# Mutations at the interface of a nanobody and a bacterial DUF4440 protein

The site on this bacterial DUF4440 domain-containing protein posed a mixed chemical problem. Its helices and strands offered leucine, methionine and aromatic side chains, which favor burial, beside glutamines and charged groups, which need water or polar partners. All structures and binding changes described here were calculated, and none was measured.

Target sequence: MPATSPAEMHLRFAEAFNRGDRESLLALYEPEATYVAGPEQLATGTAQLSAAFQQLLALKGHLALDTRFVSQCGDLALLIGDWSLTGAGSDGKAMVLHGNSVQVARRQADGSWRFVIDIPSGERILR

Starting nanobody: EVQLVESGGGLVQAGGSLRLSCVASGISSVILIQAWYRQPPGNERDWVATILLGGTSLADSVKGRFTVSRDNAKNTLYLQMNSLEPEDTATYYCWDFSNKIWGQGTLVTVSS

The predicted pose of the binder on its target:
Amino acid sequence: MPATSPAEMHLRFAEAFNRGDRESLLALYEPEATYVAGPEQLATGTAQLSAAFQQLLALKGHLALDTRFVSQCGDLALLIGDWSLTGAGSDGKAMVLHGNSVQVARRQADGSWRFVIDIPSGERILR
Amino acid sequence: EVQLVESGGGLVQAGGSLRLSCVASGISSVILIQAWYRQPPGNERDWVATILLGGTSLADSVKGRFTVSRDNAKNTLYLQMNSLEPEDTATYYCWDFSNKIWGQGTLVTVSS
């Protein structure tokens, strides 16, 4: 289901992630989008993004993703989110991972929105 | 073909330290997430630690004693194990989420 505003993008991402739907995740990105996993760790374009999402979905965790900030200028929007990812741990306790995403989205000709730059752990890309 | 090779295991006295390594080869894409598991003798594999995008999560039984890290330039995942206890005796495995493969394992034996 496409996002019809920048504010919907995190909701659509979390929905697709939590049902394991890699194709819907990819549809939220432009074909040449860049996913910044860290310094000098880029995944660019559909094939590399698909491989990146396969890894994340293989954890089979639950993603909670809350939008903290959205600022739109024309056909561009900056989004900041807080996410937590919980999965199977040991000793009856869940594994929990956290991060802050920073993303740039762009309005498409059909009015939908797609990510063009995604920095899933913006707090960890600095030197 | 992606392969994972663990090393660094051995016999150590309680209270000692070891550093395990898991070297990945055949990598064609960015590695976002990796994990350490361990299998004590006669038991099932238990989760030990996960690293995702530089963030880490560790099992409660090893928090404060173990640290997980990754050297991206060397495609090497590390597990630093300090203050080892006999209960840490196990074969330790790294896990690659993308290819759904395990390494061969490295045995850690902690004597009392």
């Amino acid at each position: 289901m496409p996002a019809t505003s920048p504010a919907e993008m995190h909701l659509r991402f979390a929905e697709a992630f939590n049902r394991g739907d890699r194709e819907s995740l990819l549809a939220l990105y432009e074909p040449e989008a860049t996913y910044v996993a860290g310094p000098e760790q880029l995944a660019t374009g559909t094939a590399q993004l698909s491989a990146a999402f396969q890894q994340l979905l293989a954890l089979k965790g639950h993603l909670a993703l809350d939008t903290r900030f959205v600022s739109q200028c024309g056909d561009l929007a900056l989004l900041i989110g807080d996410w937590s990812l919980t999965g199977a741990g040991s000793d009856g306790k869940a594994m929990v991972l956290h991060g802050n995403s920073v993303q740039v989205a762009r309005r498409q000709a059909d009015g939908s929105w797609r990510f063009v730059i995604d920095i899933p752990s913006g707090e960890r890309i600095l030197r | 073909e992606v392969q994972l090779v663990e090393s660094g295991g051995g016999l150590v006295q309680a209270g000692g330290s070891l550093r395990l390594s898991c070297v990945a080869s055949g990598i064609s894409s960015v590695i976002l997430i990796q994990a350490w598991y361990r299998q004590p003798p006669g038991n099932e594999r238990d989760w030990v630690a996960t690293i995702l995008l530089g963030g880490t999560s560790l099992a409660d039984s090893v928090k404060g004693r173990f640290t997980v890290s990754r050297d991206n330039a060397k495609n090497t995942l590390y597990l630093q194990m300090n203050s080892l206890e006999p209960e840490d005796t196990a074969t330790y495995y790294c896990w690659d989420f993308s290819n759904k493969i395990w390494g061969q394992g490295t045995l850690v034996t902690v004597s009392s």

Residues are numbered sequentially along each chain, without an antibody numbering scheme. Each candidate was made from and compared with the reference, the best design up to that point. All mutations were in the nanobody, and the partners they contacted belong to the target.

## I33D

I33D sent computed binding sharply down. Ile33 in CDR1 had rested against target Gln55 and Leu59, whereas the aspartate candidate could not be placed reliably. Burying a charge beside leucine was probably costly.

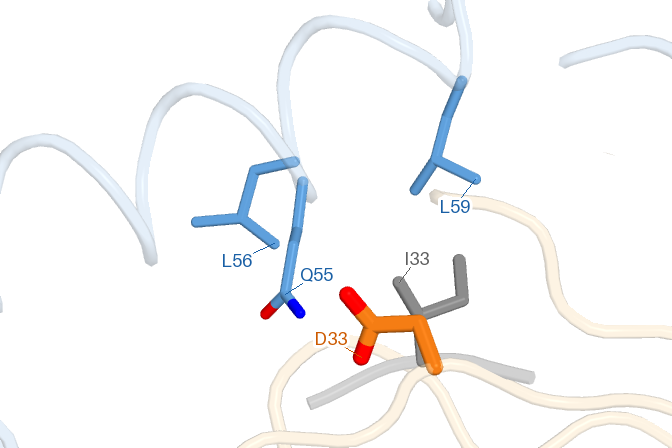
I33D near target Gln55, Leu56 and Leu59, with the old side chain gray, the new one orange and target residues blue. These views use one predicted model apiece and draw its polar contacts as dashes; the discussion ignores those that don't recur across predictions.

## L32F+I33T+A59G

With L32F+I33T+A59G, computed binding went down. Leu32 in CDR1 had contacted target Tyr35, Ala52, Gln55 and Leu56, but phenylalanine only grazed Gln41, suggesting that the ring fitted poorly. Thr33 kept only target Leu59, and nanobody position 59 had no lasting partner before or after.

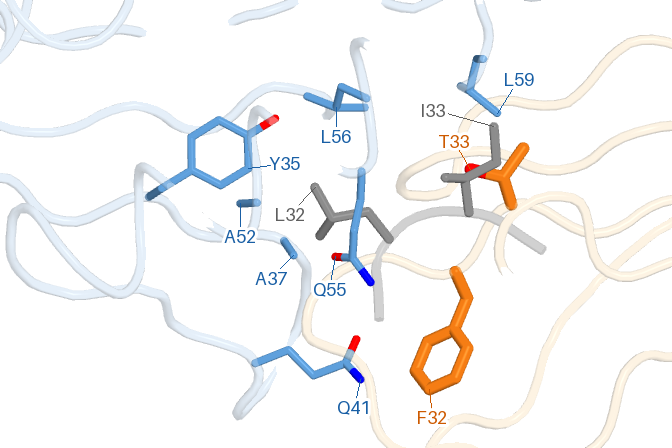
L32F+I33T near target Tyr35, Ala52, Gln55, Leu56 and Leu59.

## T50S+L53I+G54P

Computed binding fell steeply for T50S+L53I+G54P, and no dependable binding geometry emerged. In CDR2, Thr50 had contacted target Met95, and Leu53 had met Ala37 and Pro120. Proline may have distorted the loop, although its effect was not isolated.

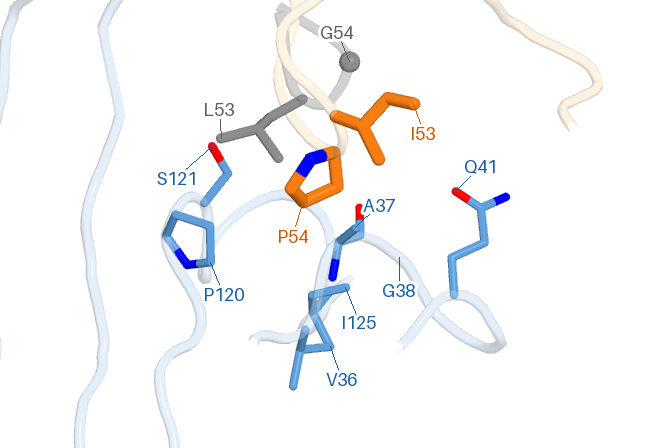
L53I+G54P near target Ala37, Pro120 and Ser121.

## T50Q+S57N+A59M

T50Q+S57N+A59M lowered computed binding. Both new amides merely brushed the target strand around Met95 and Leu97, and Ser57's hydrogen bond to the target Val96 backbone disappeared. Nanobody Met59 found no stable partner.

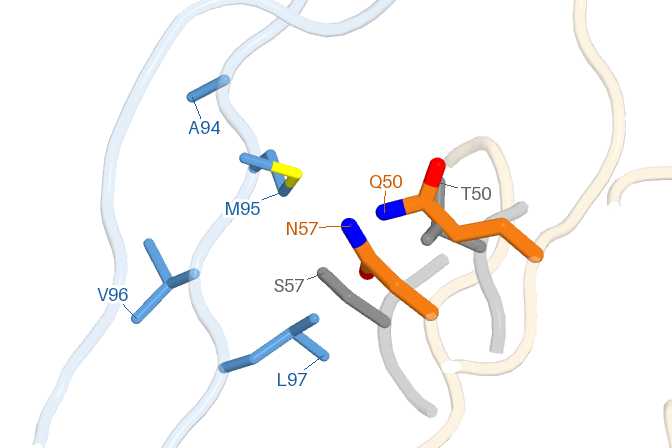
T50Q+S57N near target Met95, Val96 and Leu97.

## I33V

Computed binding went up greatly with I33V, which became the reference. Valine retained contact with target Gln55 and Leu59 and added a backbone hydrogen bond to Gln55. Being shorter but still nonpolar, it may have let CDR1 settle closer to the helix.

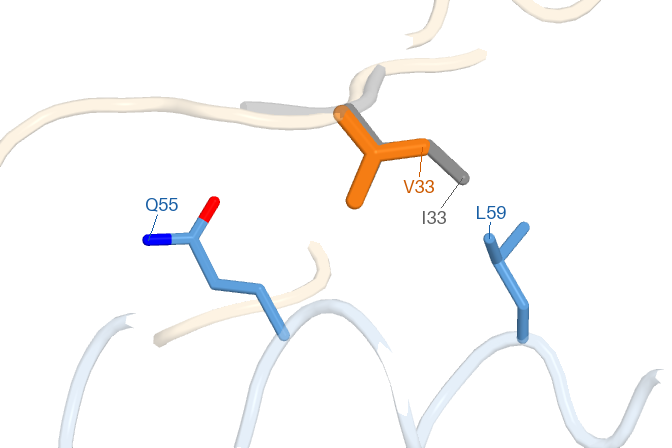
I33V beside target Gln55 and Leu59.

## V30M+I31N+T50W

V30M+I31N+T50W brought a large drop in computed binding. Met30 extended to target Ala43, Asn31 remained peripheral, and Trp50 added Leu59 and Leu97 to its Met95 contact. However, nanobody Val33 lost its hold on target Gln55, so the extra bulk may have displaced CDR1.

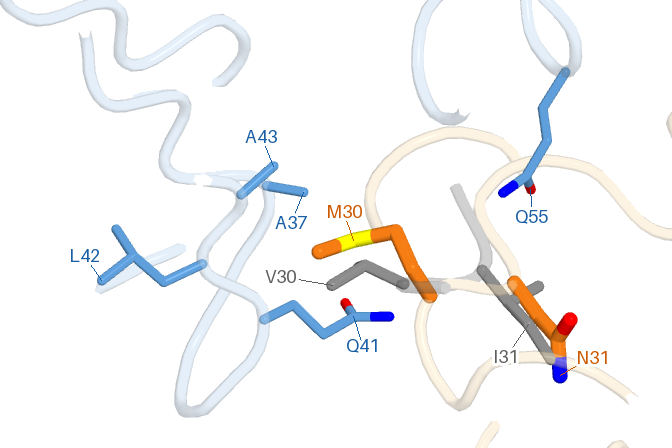
V30M+I31N near target Gln41, Leu42, Ala43 and Gln55.

## L53E

L53E reduced computed binding. Glutamate hydrogen-bonded to target Tyr35 and kept Ala37, but gave up leucine's contact with Pro120. The new bond probably did not repay the cost of bringing a carboxylate into nonpolar surroundings.

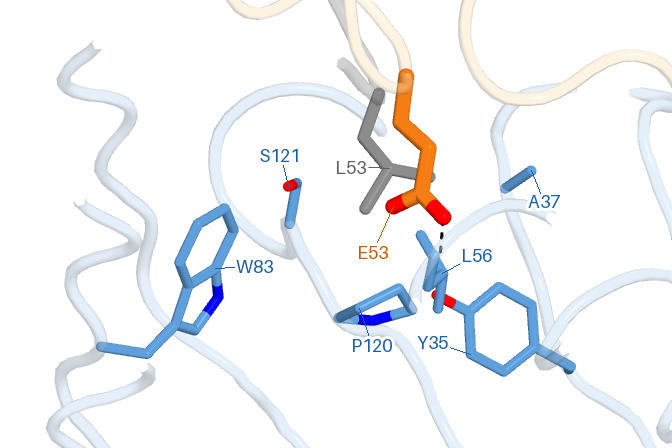
L53E near target Tyr35, Ala37 and Pro120.

## G55A+S57A+S98D

G55A+S57A+S98D raised computed binding, and all three mutations were carried forward in the new reference. In CDR2, Ala55 gained contact with target Trp83, while Ala57 kept Met95 and Leu97 without serine's hydrogen bond to Val96. In CDR3, Asp98 bonded to target Gln54 through its side chain, where serine had used its backbone. Framework Asp60 also regained a salt bridge with target Lys93. No single mutation could be credited.

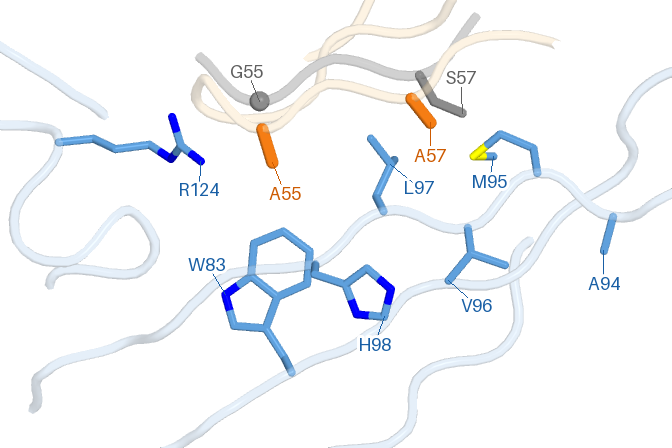
G55A+S57A near target Trp83, Met95, Val96 and Leu97.

## I31H+F97M+D98Y

For I31H+F97M+D98Y, computed binding dropped markedly. His31 stayed at the margin, and Met97 kept phenylalanine's partners, target Ala58 and Leu59, while adding Gln55. Tyr98 lay against target Ala51 and Gln55 without bonding to Gln54. Losing that bond or the ring at position 97 could have contributed.

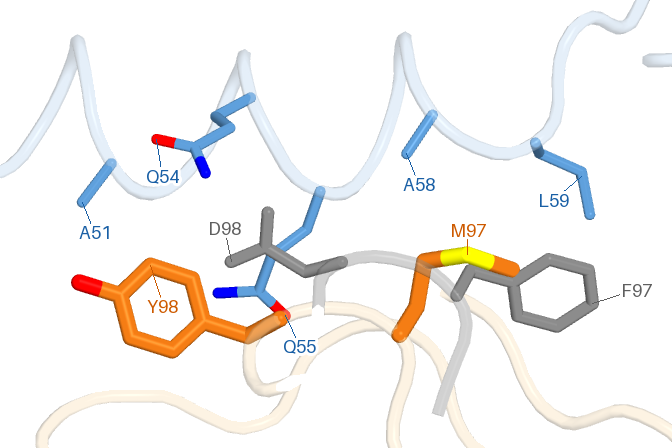
F97M+D98Y near target Ala51, Gln54, Gln55, Ala58 and Leu59.

## F97I

F97I alone took computed binding far down. Isoleucine still touched target Ala58 and Leu59, so its partners did not explain the loss. A flat ring may have covered this helix face better than a branched chain.

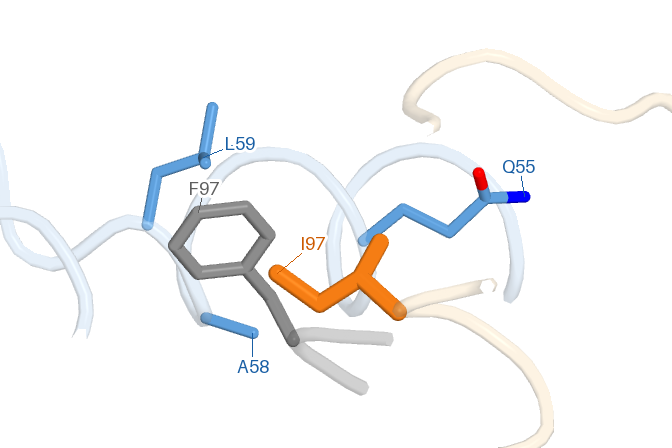
F97I beside target Gln55, Ala58 and Leu59.

## L32N+L53V+A55L

Computed binding declined severely with L32N+L53V+A55L, and the modelled complex became uncertain. Both replaced leucines had contacted target Leu56, and Ala55 had sat against Trp83. Lost nonpolar surface and crowding at the tryptophan were both plausible causes.

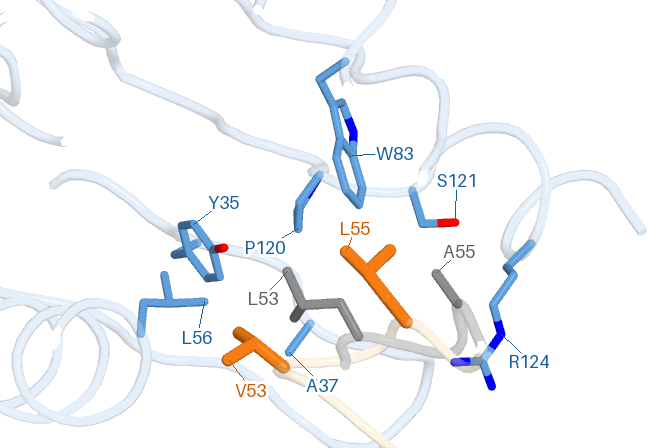
L53V+A55L near target Ala37, Leu56, Trp83 and Pro120.

## V30L+L32P+L53E

V30L+L32P+L53E cut computed binding heavily. Leu30's backbone bond went to target Gln41 instead of Gln55, and Pro32 lost contact with the helix as nanobody Ile31 moved in, suggesting a rearranged CDR1. Glu53 again bonded to target Tyr35 and lost Pro120.

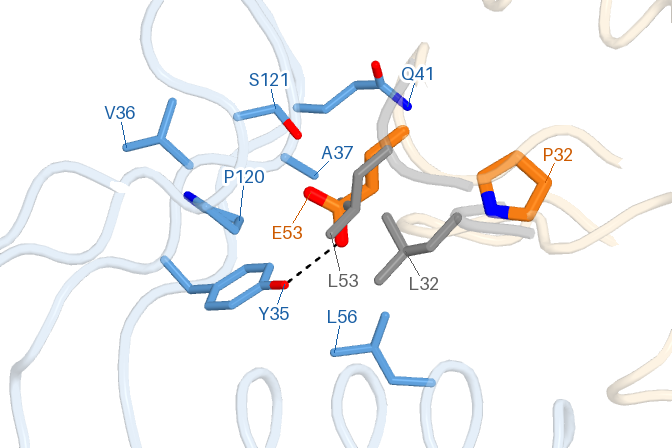
L32P+L53E near target Tyr35, Ala37, Gln41, Leu56 and Pro120.

## L53I+A57P+D98G

A large fall in computed binding followed L53I+A57P+D98G. Ile53 kept target Ala37 and Pro120 but lost Leu56, and Pro57 retained alanine's partners. Gly98 held target Gln54 only through its backbone, and the Lys93 salt bridge vanished. These losses may have added up.

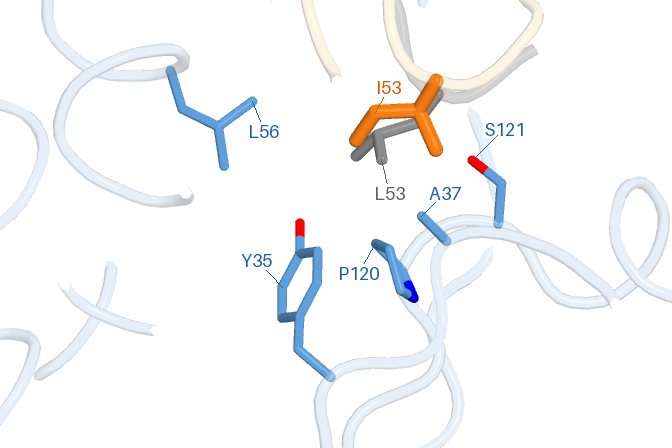
L53I near target Ala37, Leu56 and Pro120.

## A55P

With A55P, computed binding went far down. Proline kept target Trp83 and added His98, but nanobody Leu52 and Leu53 both left target Leu56, and Asp98 lost its bond to Gln54. The rigid ring probably reshaped CDR2.

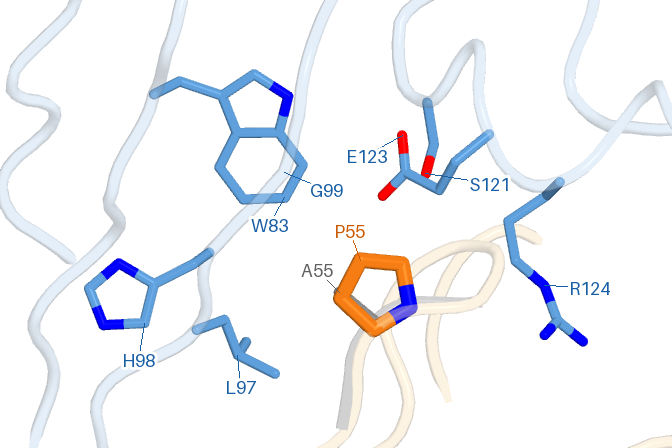
A55P near target Trp83, Leu97 and His98.

## L32N

Computed binding decreased with L32N. Asparagine only skimmed target Gln55, giving up the contacts with Ala52 and Leu56 and the backbone bond to Gln55. The backbone bond from nanobody Val30 to Gln55 also broke, suggesting that leucine had anchored the loop.

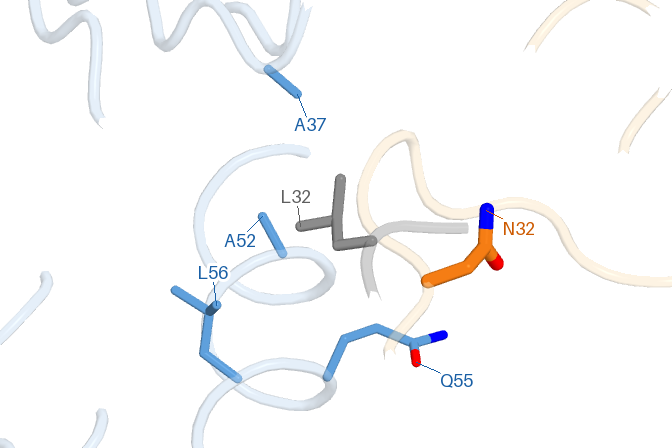
L32N near target Ala52, Gln55 and Leu56.

## S29Y+T50L+G54S

S29Y+T50L+G54S pushed computed binding down substantially. Tyr29 settled on target Gln55, Leu50 made firmer contact with Leu59, Met95 and Leu97, and Ser54 bonded to Ser121 in place of glycine's backbone bond to Arg124. Nanobody Leu52 and Leu53 lost target Leu56, which perhaps outweighed those gains.

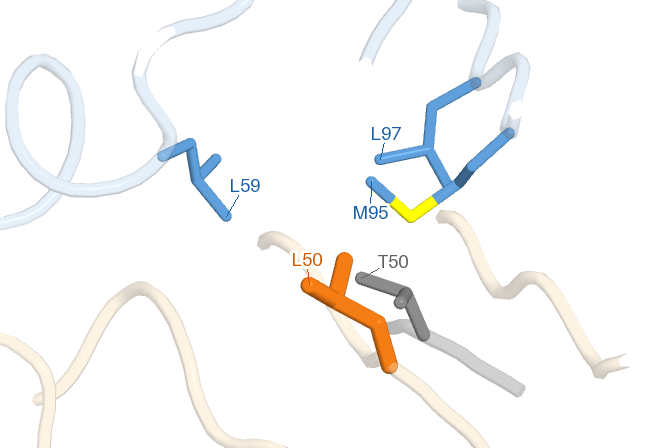
T50L beside target Leu59, Met95 and Leu97.

## V30I+I31F+D98R

Computed binding was much lower for V30I+I31F+D98R. Ile30 added target Leu42 and Ala43, while Phe31 remained peripheral. Arg98 kept target Gln55 but lost Gln54, possibly because it was too long to replace aspartate there. Nanobody Leu53 also left target Leu56.

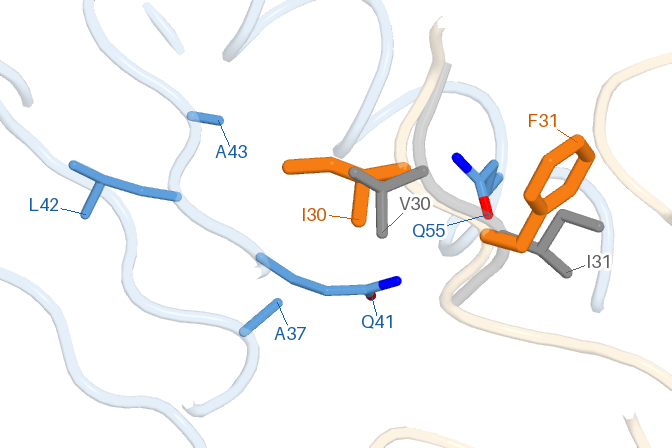
V30I+I31F near target Gln41, Leu42, Ala43 and Gln55.

## S29L+A59L+F97L

S29L+A59L+F97L caused computed binding to fall sharply. Leu29 gained target Gln55, and the leucine at nanobody position 59 had no consistent partner. Nanobody Leu97 kept target Leu59 but lost Ala58, which fitted a preference for the ring without proving it.

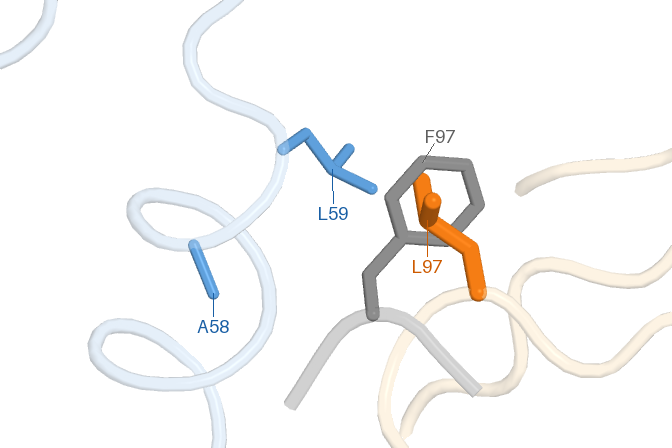
F97L beside target Ala58 and Leu59.

## The best design and what the predictions favored

The best design carried I33V+G55A+S57A+S98D. Its computed binding was far above that of the starting nanobody, and its interface was modelled with confidence.

Final nanobody: EVQLVESGGGLVQAGGSLRLSCVASGISSVILVQAWYRQPPGNERDWVATILLGATALADSVKGRFTVSRDNAKNTLYLQMNSLEPEDTATYYCWDFDNKIWGQGTLVTVSS

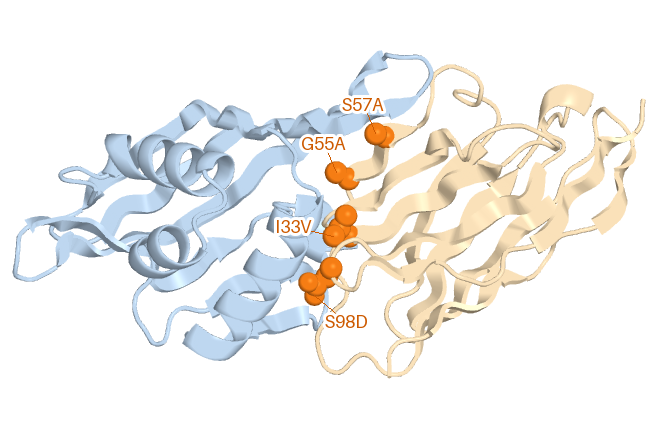
The whole final complex, with the target pale blue, the nanobody pale orange and side chains that differ from the start as orange spheres.

The predictions favored a close nonpolar fit to the target helix spanning Ala52 to Leu59. Single mutations supported nanobody Leu32 against Ala52 and Leu56, the compact Val33 beside Gln55, the aromatic Phe97 over Ala58 and Leu59, and Leu53 among Ala37, Leu56 and Pro120.

Nanobody Leu52 and Trp47, never varied, covered the patch formed by target Trp83, Met95 and Leu97. Alanines at positions 55 and 57 suited the same patch, and Asp98 supplied a partner for target Gln54, although these three were favored only as a group. Further polar contacts joined the nanobody's CDR1 backbone to target Gln55, its Gly54 backbone to Arg124, Asp60 to Lys93 and Asn72 to Gln41.

The predictions disfavored carboxylates at nanobody positions 33 and 53, asparagine at 32, proline at 55 and isoleucine at 97. Larger side chains at 29, 30 and 50 appeared only in combinations that lowered computed binding, often despite new contacts, so preserving the fit around target Gln55 and Leu56 seemed to matter more than adding bulk.